# Swapping side chains on a minibinder for an Achromobacter HPt protein

Our target was an HPt domain-containing protein from an unclassified Achromobacter.

Target sequence: MDADEDSSAGSRDRRTRANVFPKAILVAMRQATDASCGVISRALITHDPEAIWRELHALCGGLLSLGSVELAELCKGLQHVLREEGIEVFAGLWPALRAELMETLDALPAAQDDDVSS

Starting binder: DEYIEIIYAFIENQFEVLFRYFANDGIDRRLIRDLYERFSRAFFERFREDDDDDDLSEYLSKAADFIFFLYRVLEALKANADDDDDDDDRRR

Co-folded model of the target and the binder:
Amino acid sequence: MDADEDSSAGSRDRRTRANVFPKAILVAMRQATDASCGVISRALITHDPEAIWRELHALCGGLLSLGSVELAELCKGLQHVLREEGIEVFAGLWPALRAELMETLDALPAAQDDDVSS
Amino acid sequence: DEYIEIIYAFIENQFEVLFRYFANDGIDRRLIRDLYERFSRAFFERFREDDDDDDLSEYLSKAADFIFFLYRVLEALKANADDDDDDDDRRR
Repeated sequence: MDADEDSSAGSRDRRTRANVFPKAILVAMRQATDASCGVISRALITHDPEAIWRELHALCGGLLSLGSVELAELCKGLQHVLREEGIEVFAGLWPALRAELMETLDALPAAQDDDVSS
Repeated sequence: DEYIEIIYAFIENQFEVLFRYFANDGIDRRLIRDLYERFSRAFFERFREDDDDDDLSEYLSKAADFIFFLYRVLEALKANADDDDDDDDRRR
């Protein structure tokens, strides 16, 4: 008879600690990123460059923690445009850059939960 | 490099606050810990590679941004768990 090992489920989750995150975490990351992008879009309407920079800086810092080269380059580009080219140029580019950011995030691979239960 | 221990202590202290708050709200403790371990590892590796001539205040600002984003992710995990409770009829 096969043994039950349910009490060691926490140890199996550690097996998935490579660069690939569990799906539940990636879903939460997408939601957090979308919320931050919404804050940036609203701050553009109120023309508040300090609010835009603070939110962008926080968003990009968190996304860099994912270890994606594509996200890192997008984050650098977003911050560069705002800092070096100004809020008006940033505002013109923002809808396209936001869409590209979300698409890049959506393309990240996810670990599957049922792989641990075998 | 001298600043890394200070930044690490700051992040660990802030994470302890987040962990207690979200674990008590029923978020899976393994997800919270796994998220923190992976995010902090990536942060410190990128932090060292991002070799600007930053002073401690700038490094603390980057660490605070890291914690703030982690908080947003945990809030999203909480929101997803609350939606599942409504479907499961556990309140009845």

Every structure and binding outcome here was predicted by computation, and none was measured.

## Round 1: Arg72Met and Ala76Arg

We began on the binder's third helix. Arg72 touched the target's Ala32, hydrogen-bonded to its Ser36 and formed a salt bridge with its Glu55, while Ala76 sat against target Ala28 and Gln31. Together, the swaps were predicted to weaken binding, and no reliable pose emerged. Methionine cannot keep that salt bridge, and arginine may have crowded position 76.

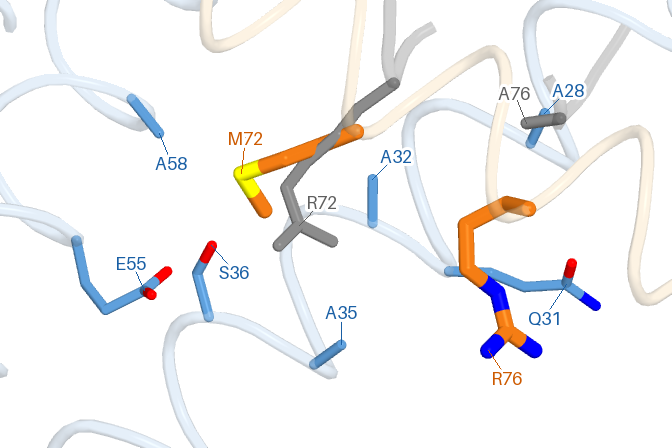
Arg72Met and Ala76Arg near target Ala28, Gln31, Ser36 and Glu55, with old side chains gray, new ones orange and target residues blue. In every panel, a dashed line is a polar contact in that particular model; the discussion ignores those that don't recur across predictions.

## Round 2: Val73Gln

The binder's neighboring Val73 rested on target Ala28 and Met29. This swap was predicted to weaken binding sharply, leaving the placement uncertain. A longer, polar side chain probably suited that snug, greasy spot poorly.

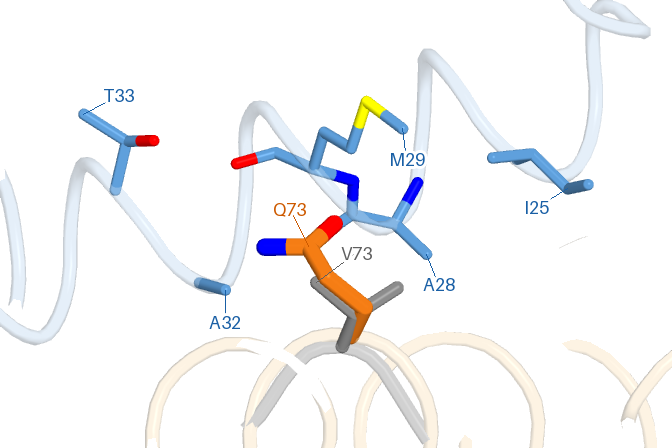
Val73Gln, overlaid on the earlier pose, near target Ala28 and Met29.

## Round 3: Phe69Val

One turn back, the binder's Phe69 lay against target Ala32, Leu59 and Gly62. Predicted binding weakened with valine, and the pose became doubtful. Presumably it took a large ring to fill the space beside those small target residues.

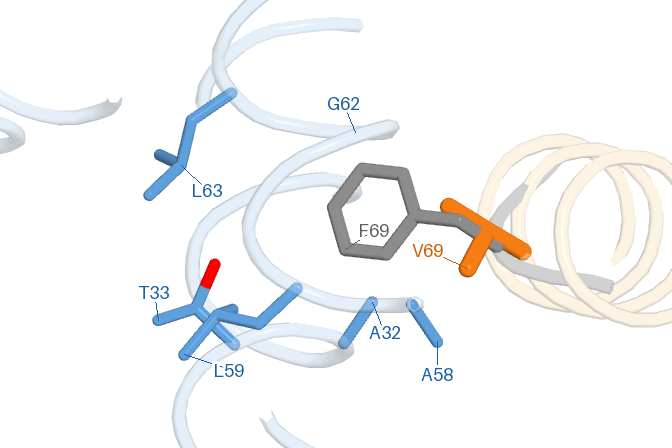
Phe69Val near target Ala32, Leu59 and Gly62.

## Round 4: Phe68Asp and Ala76Val

The binder's Phe68 only grazed target Glu55 and Ala58, and Ala76 met target Ala28 and Gln31. This pair left predicted binding about where it was. Val76 kept alanine's partners, and Asp68 found no lasting one. Elsewhere, binder Asp65 gained target Gly61 while binder Phe69 lost target Leu59. Perhaps little changed because the ring at 68 had contributed little in this pose.

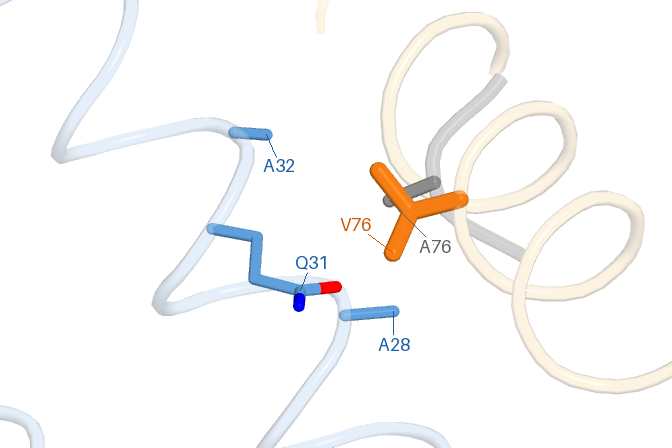
Ala76Val beside target Ala28, Gln31 and Ala32.

## Round 5: Arg30Trp and Asp65Trp

Arg30, on the binder's second helix, had no regular target partner. Asp65, on the third, hydrogen-bonded to target His57 and leaned on it and Ala58. The two tryptophans were predicted to weaken binding, with no dependable pose. Losing the hydrogen bond was one plausible cause, although neither swap was tested alone.

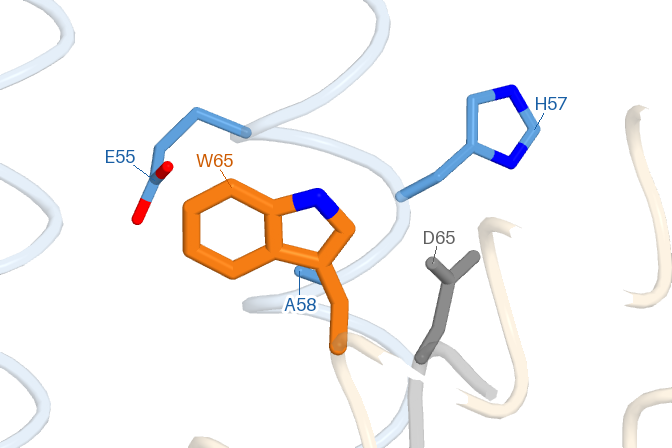
Asp65Trp near target Glu55, His57 and Ala58.

## Round 6: Leu31Tyr

Now consider Leu31, on the binder's second helix, which nestled against target Ile25. Weaker binding was predicted for tyrosine, and the binder could not be placed with confidence. The bigger, more polar ring may have matched isoleucine less well.

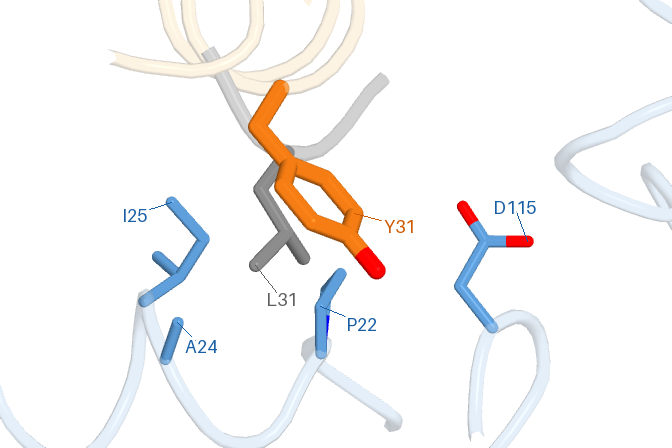
Leu31Tyr near target Pro22, Ala24 and Ile25.

## Round 7: Ala42Lys

Further along that helix, the binder's Ala42 touched target Ser65. Lysine was predicted to strengthen binding greatly, and this became the running best.

Notice that the pose shifted. Lys42 lay against target Leu66, binder Phe43 and Lys62 reached target Leu64, and binder Arg46 reached target Val69. Meanwhile, binder Asp65 and Phe69 let go of target Ala58 and Leu59, respectively. Lysine's long hydrocarbon stem probably helped settle the binder over this hydrophobic patch.

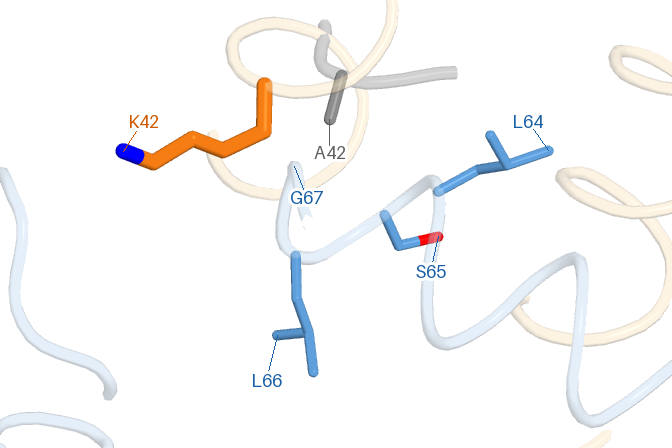
Ala42Lys beside target Leu64, Ser65, Leu66 and Gly67.

## Round 8: Leu31Ile and Asp65Pro

In the running best, Leu31 still met target Ile25. Asp65 hydrogen-bonded to target His57, touched Cys60 and formed a salt bridge with target Lys76. The swaps were predicted to weaken binding severely, and no trustworthy pose remained. Proline both removes the charge and disrupts helices, making it the likelier culprit, though isoleucine may have contributed.

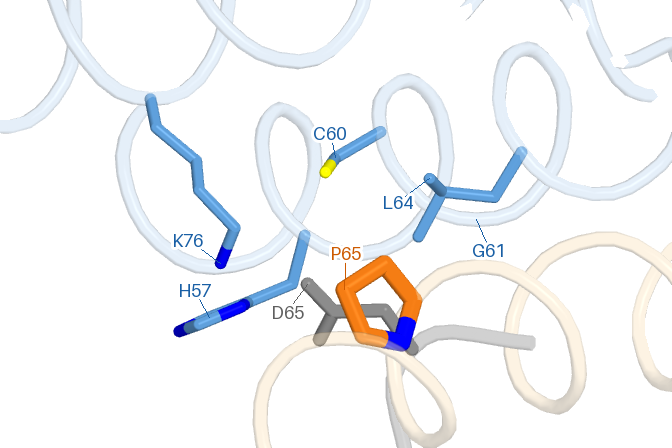
Asp65Pro, overlaid on the earlier pose, near target His57, Cys60 and Lys76.

## Round 9: Leu31Tyr and Leu35His

These two binder leucines, a turn apart, shared target Ile25. Replacing both brought a steep drop in predicted binding and an unresolved pose. As in round 6, polar rings seemed poor substitutes for leucine here.

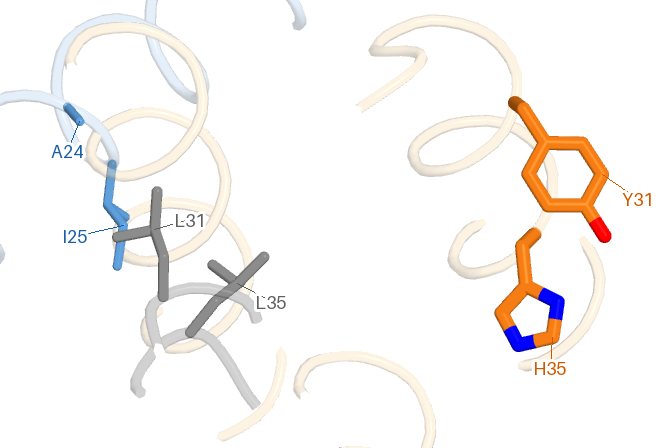
Leu31Tyr and Leu35His, overlaid on the earlier pose, near target Ala24 and Ile25.

## Round 10: Phe68Asn and Val73Leu

By now, the binder's Phe68 lay across target Arg54, His57 and Ala58, while Val73 still met target Ala28 and Met29. Much weaker binding was predicted, without a convincing pose. The ring may have mattered more since the shift, or leucine, like glutamine earlier, may have been too long for position 73.

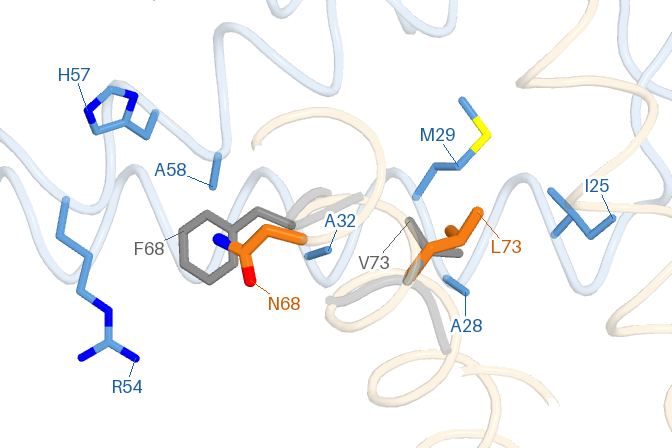
Phe68Asn and Val73Leu, overlaid on the earlier pose, near target Ala28, Met29, Arg54, His57 and Ala58.

## Round 11: Asp34Glu and Ala76Val

Asp34, on the binder's second helix, just brushed target Pro22 and Ile25, and Ala76 touched only target Ala28. The pair was predicted to strengthen binding, so both swaps entered the running best.

Glu34 settled on target Pro22, Val76 covered target Ala28, Gln31 and Ala32, and binder Arg38 gained a hydrogen bond to the backbone of target Arg17. Slightly larger side chains probably filled gaps, but we could not divide the credit, and Val76 had brought no net gain in round 4.

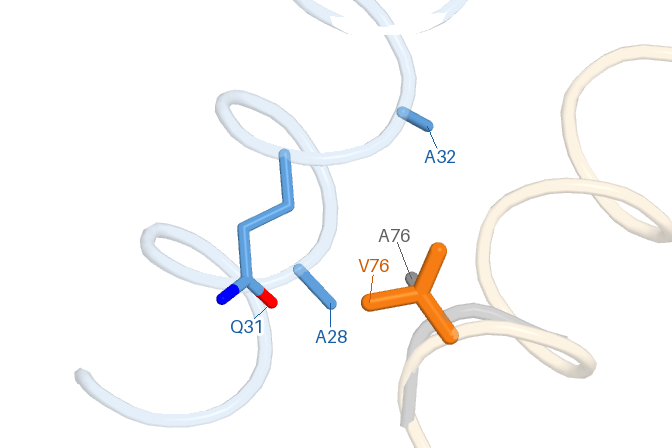
Ala76Val against target Ala28, Gln31 and Ala32.

## Round 12: Ile67Val

Ile67, on the binder's third helix, made no consistent target contact. Valine made essentially no difference to predicted binding and was not kept. It too stayed off the interface, which may explain the tolerance, although binder Ser61 and Asp65 lost their polar links to target Lys76.

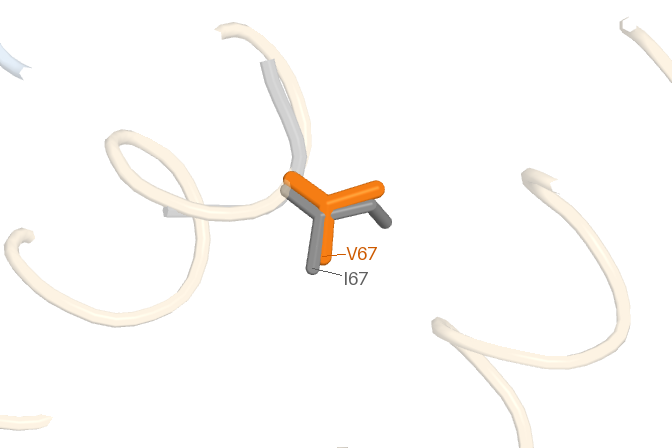
Ile67Val, with no target residue close enough to draw.

## Round 13: Phe19His

Phe19, on the binder's first helix, likewise had no stable target partner. Histidine was predicted to weaken binding drastically. It made no lasting contact either, so the contacts did not explain the result. Possibly phenylalanine supported the binder's own hydrophobic core.

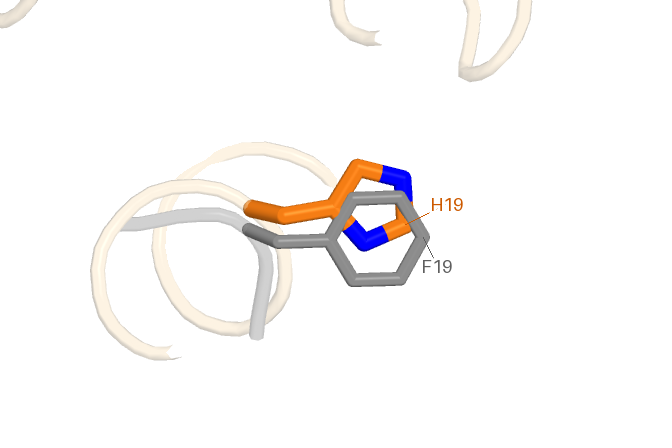
Phe19His, with no target residue close enough to draw.

## Round 14: Arg72Asp and Asn80Met

The binder's Arg72 bonded to target Ser36 and Glu55, despite the like charge of target Arg54 nearby. Asn80 hydrogen-bonded to target Gln31. Predicted binding fell heavily, and the pose was unreliable. Aspartate would be expected to repel target Glu55, and methionine is a poor hydrogen-bond partner, so either could have hurt.

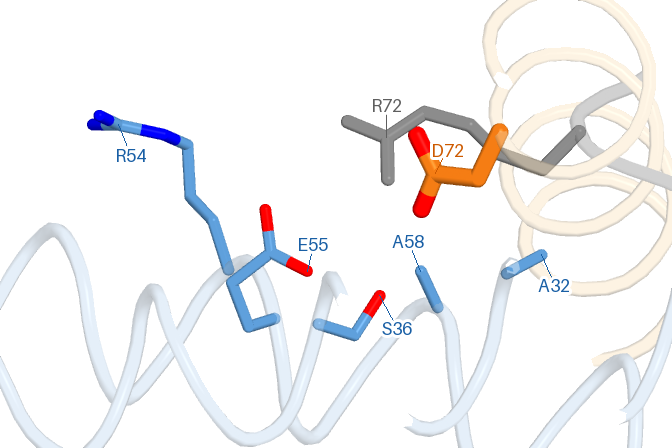
Arg72Asp near target Ser36, Arg54 and Glu55.

## Round 15: Glu16Ala and Phe39Ser

Glu16, on the binder's first helix, had no persistent target contact. Phe39, on the second, pressed against target Phe21, Met29 and Ser65. These swaps were predicted to strengthen binding and joined the running best.

Ala16 stayed off the interface, and Ser39 kept target Phe21 and Ser65 but lost Met29. Binder Arg38 gained target Val20, and binder Lys42 gained target Asn19. Removing the ring may have let this stretch of target draw closer, though alanine could also have helped by stabilizing its helix.

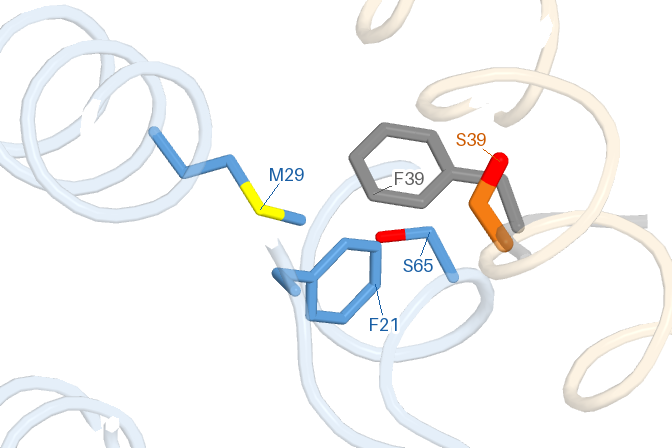
Phe39Ser near target Phe21, Met29 and Ser65.

## Round 16: Arg46Ser

Arg46, on the binder's second helix, rested on target Gly67 and Val69. With serine, predicted binding held roughly level, and the running best stood. Ser46 only skimmed target Val69, and binder Arg38 lost target Pro22, suggesting that these contacts added little.

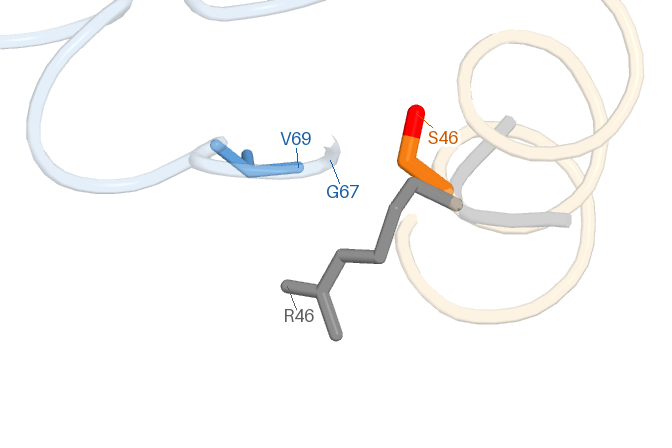
Arg46Ser near target Gly67 and Val69.

## What this target wants

The best design overall came from round 15. It carried Glu16Ala, Asp34Glu, Phe39Ser, Ala42Lys and Ala76Val, had a confidently modelled interface, and was predicted to bind far more strongly than the start.

Final binder: DEYIEIIYAFIENQFAVLFRYFANDGIDRRLIRELYERSSRKFFERFREDDDDDDLSEYLSKAADFIFFLYRVLEVLKANADDDDDDDDRRR

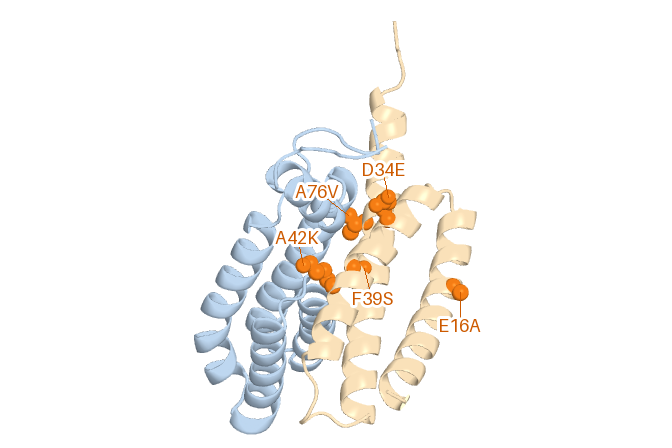
The final complex, with the target pale blue, the binder pale orange and the changed side chains as orange spheres.

So what did the predictions favor? The binder's second and third helices carried the interface. On the second, they favored leucines at 31 and 35 against target Ile25, and a long lysine at 42 reaching target Leu66, the only swap predicted to help on its own. Glu34 by target Pro22 and a small Ser39 by target Phe21 were each favored as part of a pair.

On the third helix, they favored a large ring at 69 near target Gly62, and compact valines at 73 and 76 over target Ala28. Around these sat the binder's polar contacts, supported only by paired swaps: Asp65 with target His57 and Lys76, Arg72 with target Ser36 and Glu55, and Asn80 with target Gln31.

Binder positions 46 and 67 tolerated the smaller side chains tried. The predictions argued against polar rings facing target Ile25, longer side chains at binder position 73, proline within the third helix, and giving up the binder's charged contacts at 65 and 72. They also favored keeping the binder's Phe19, even though it had no steady contact with the target.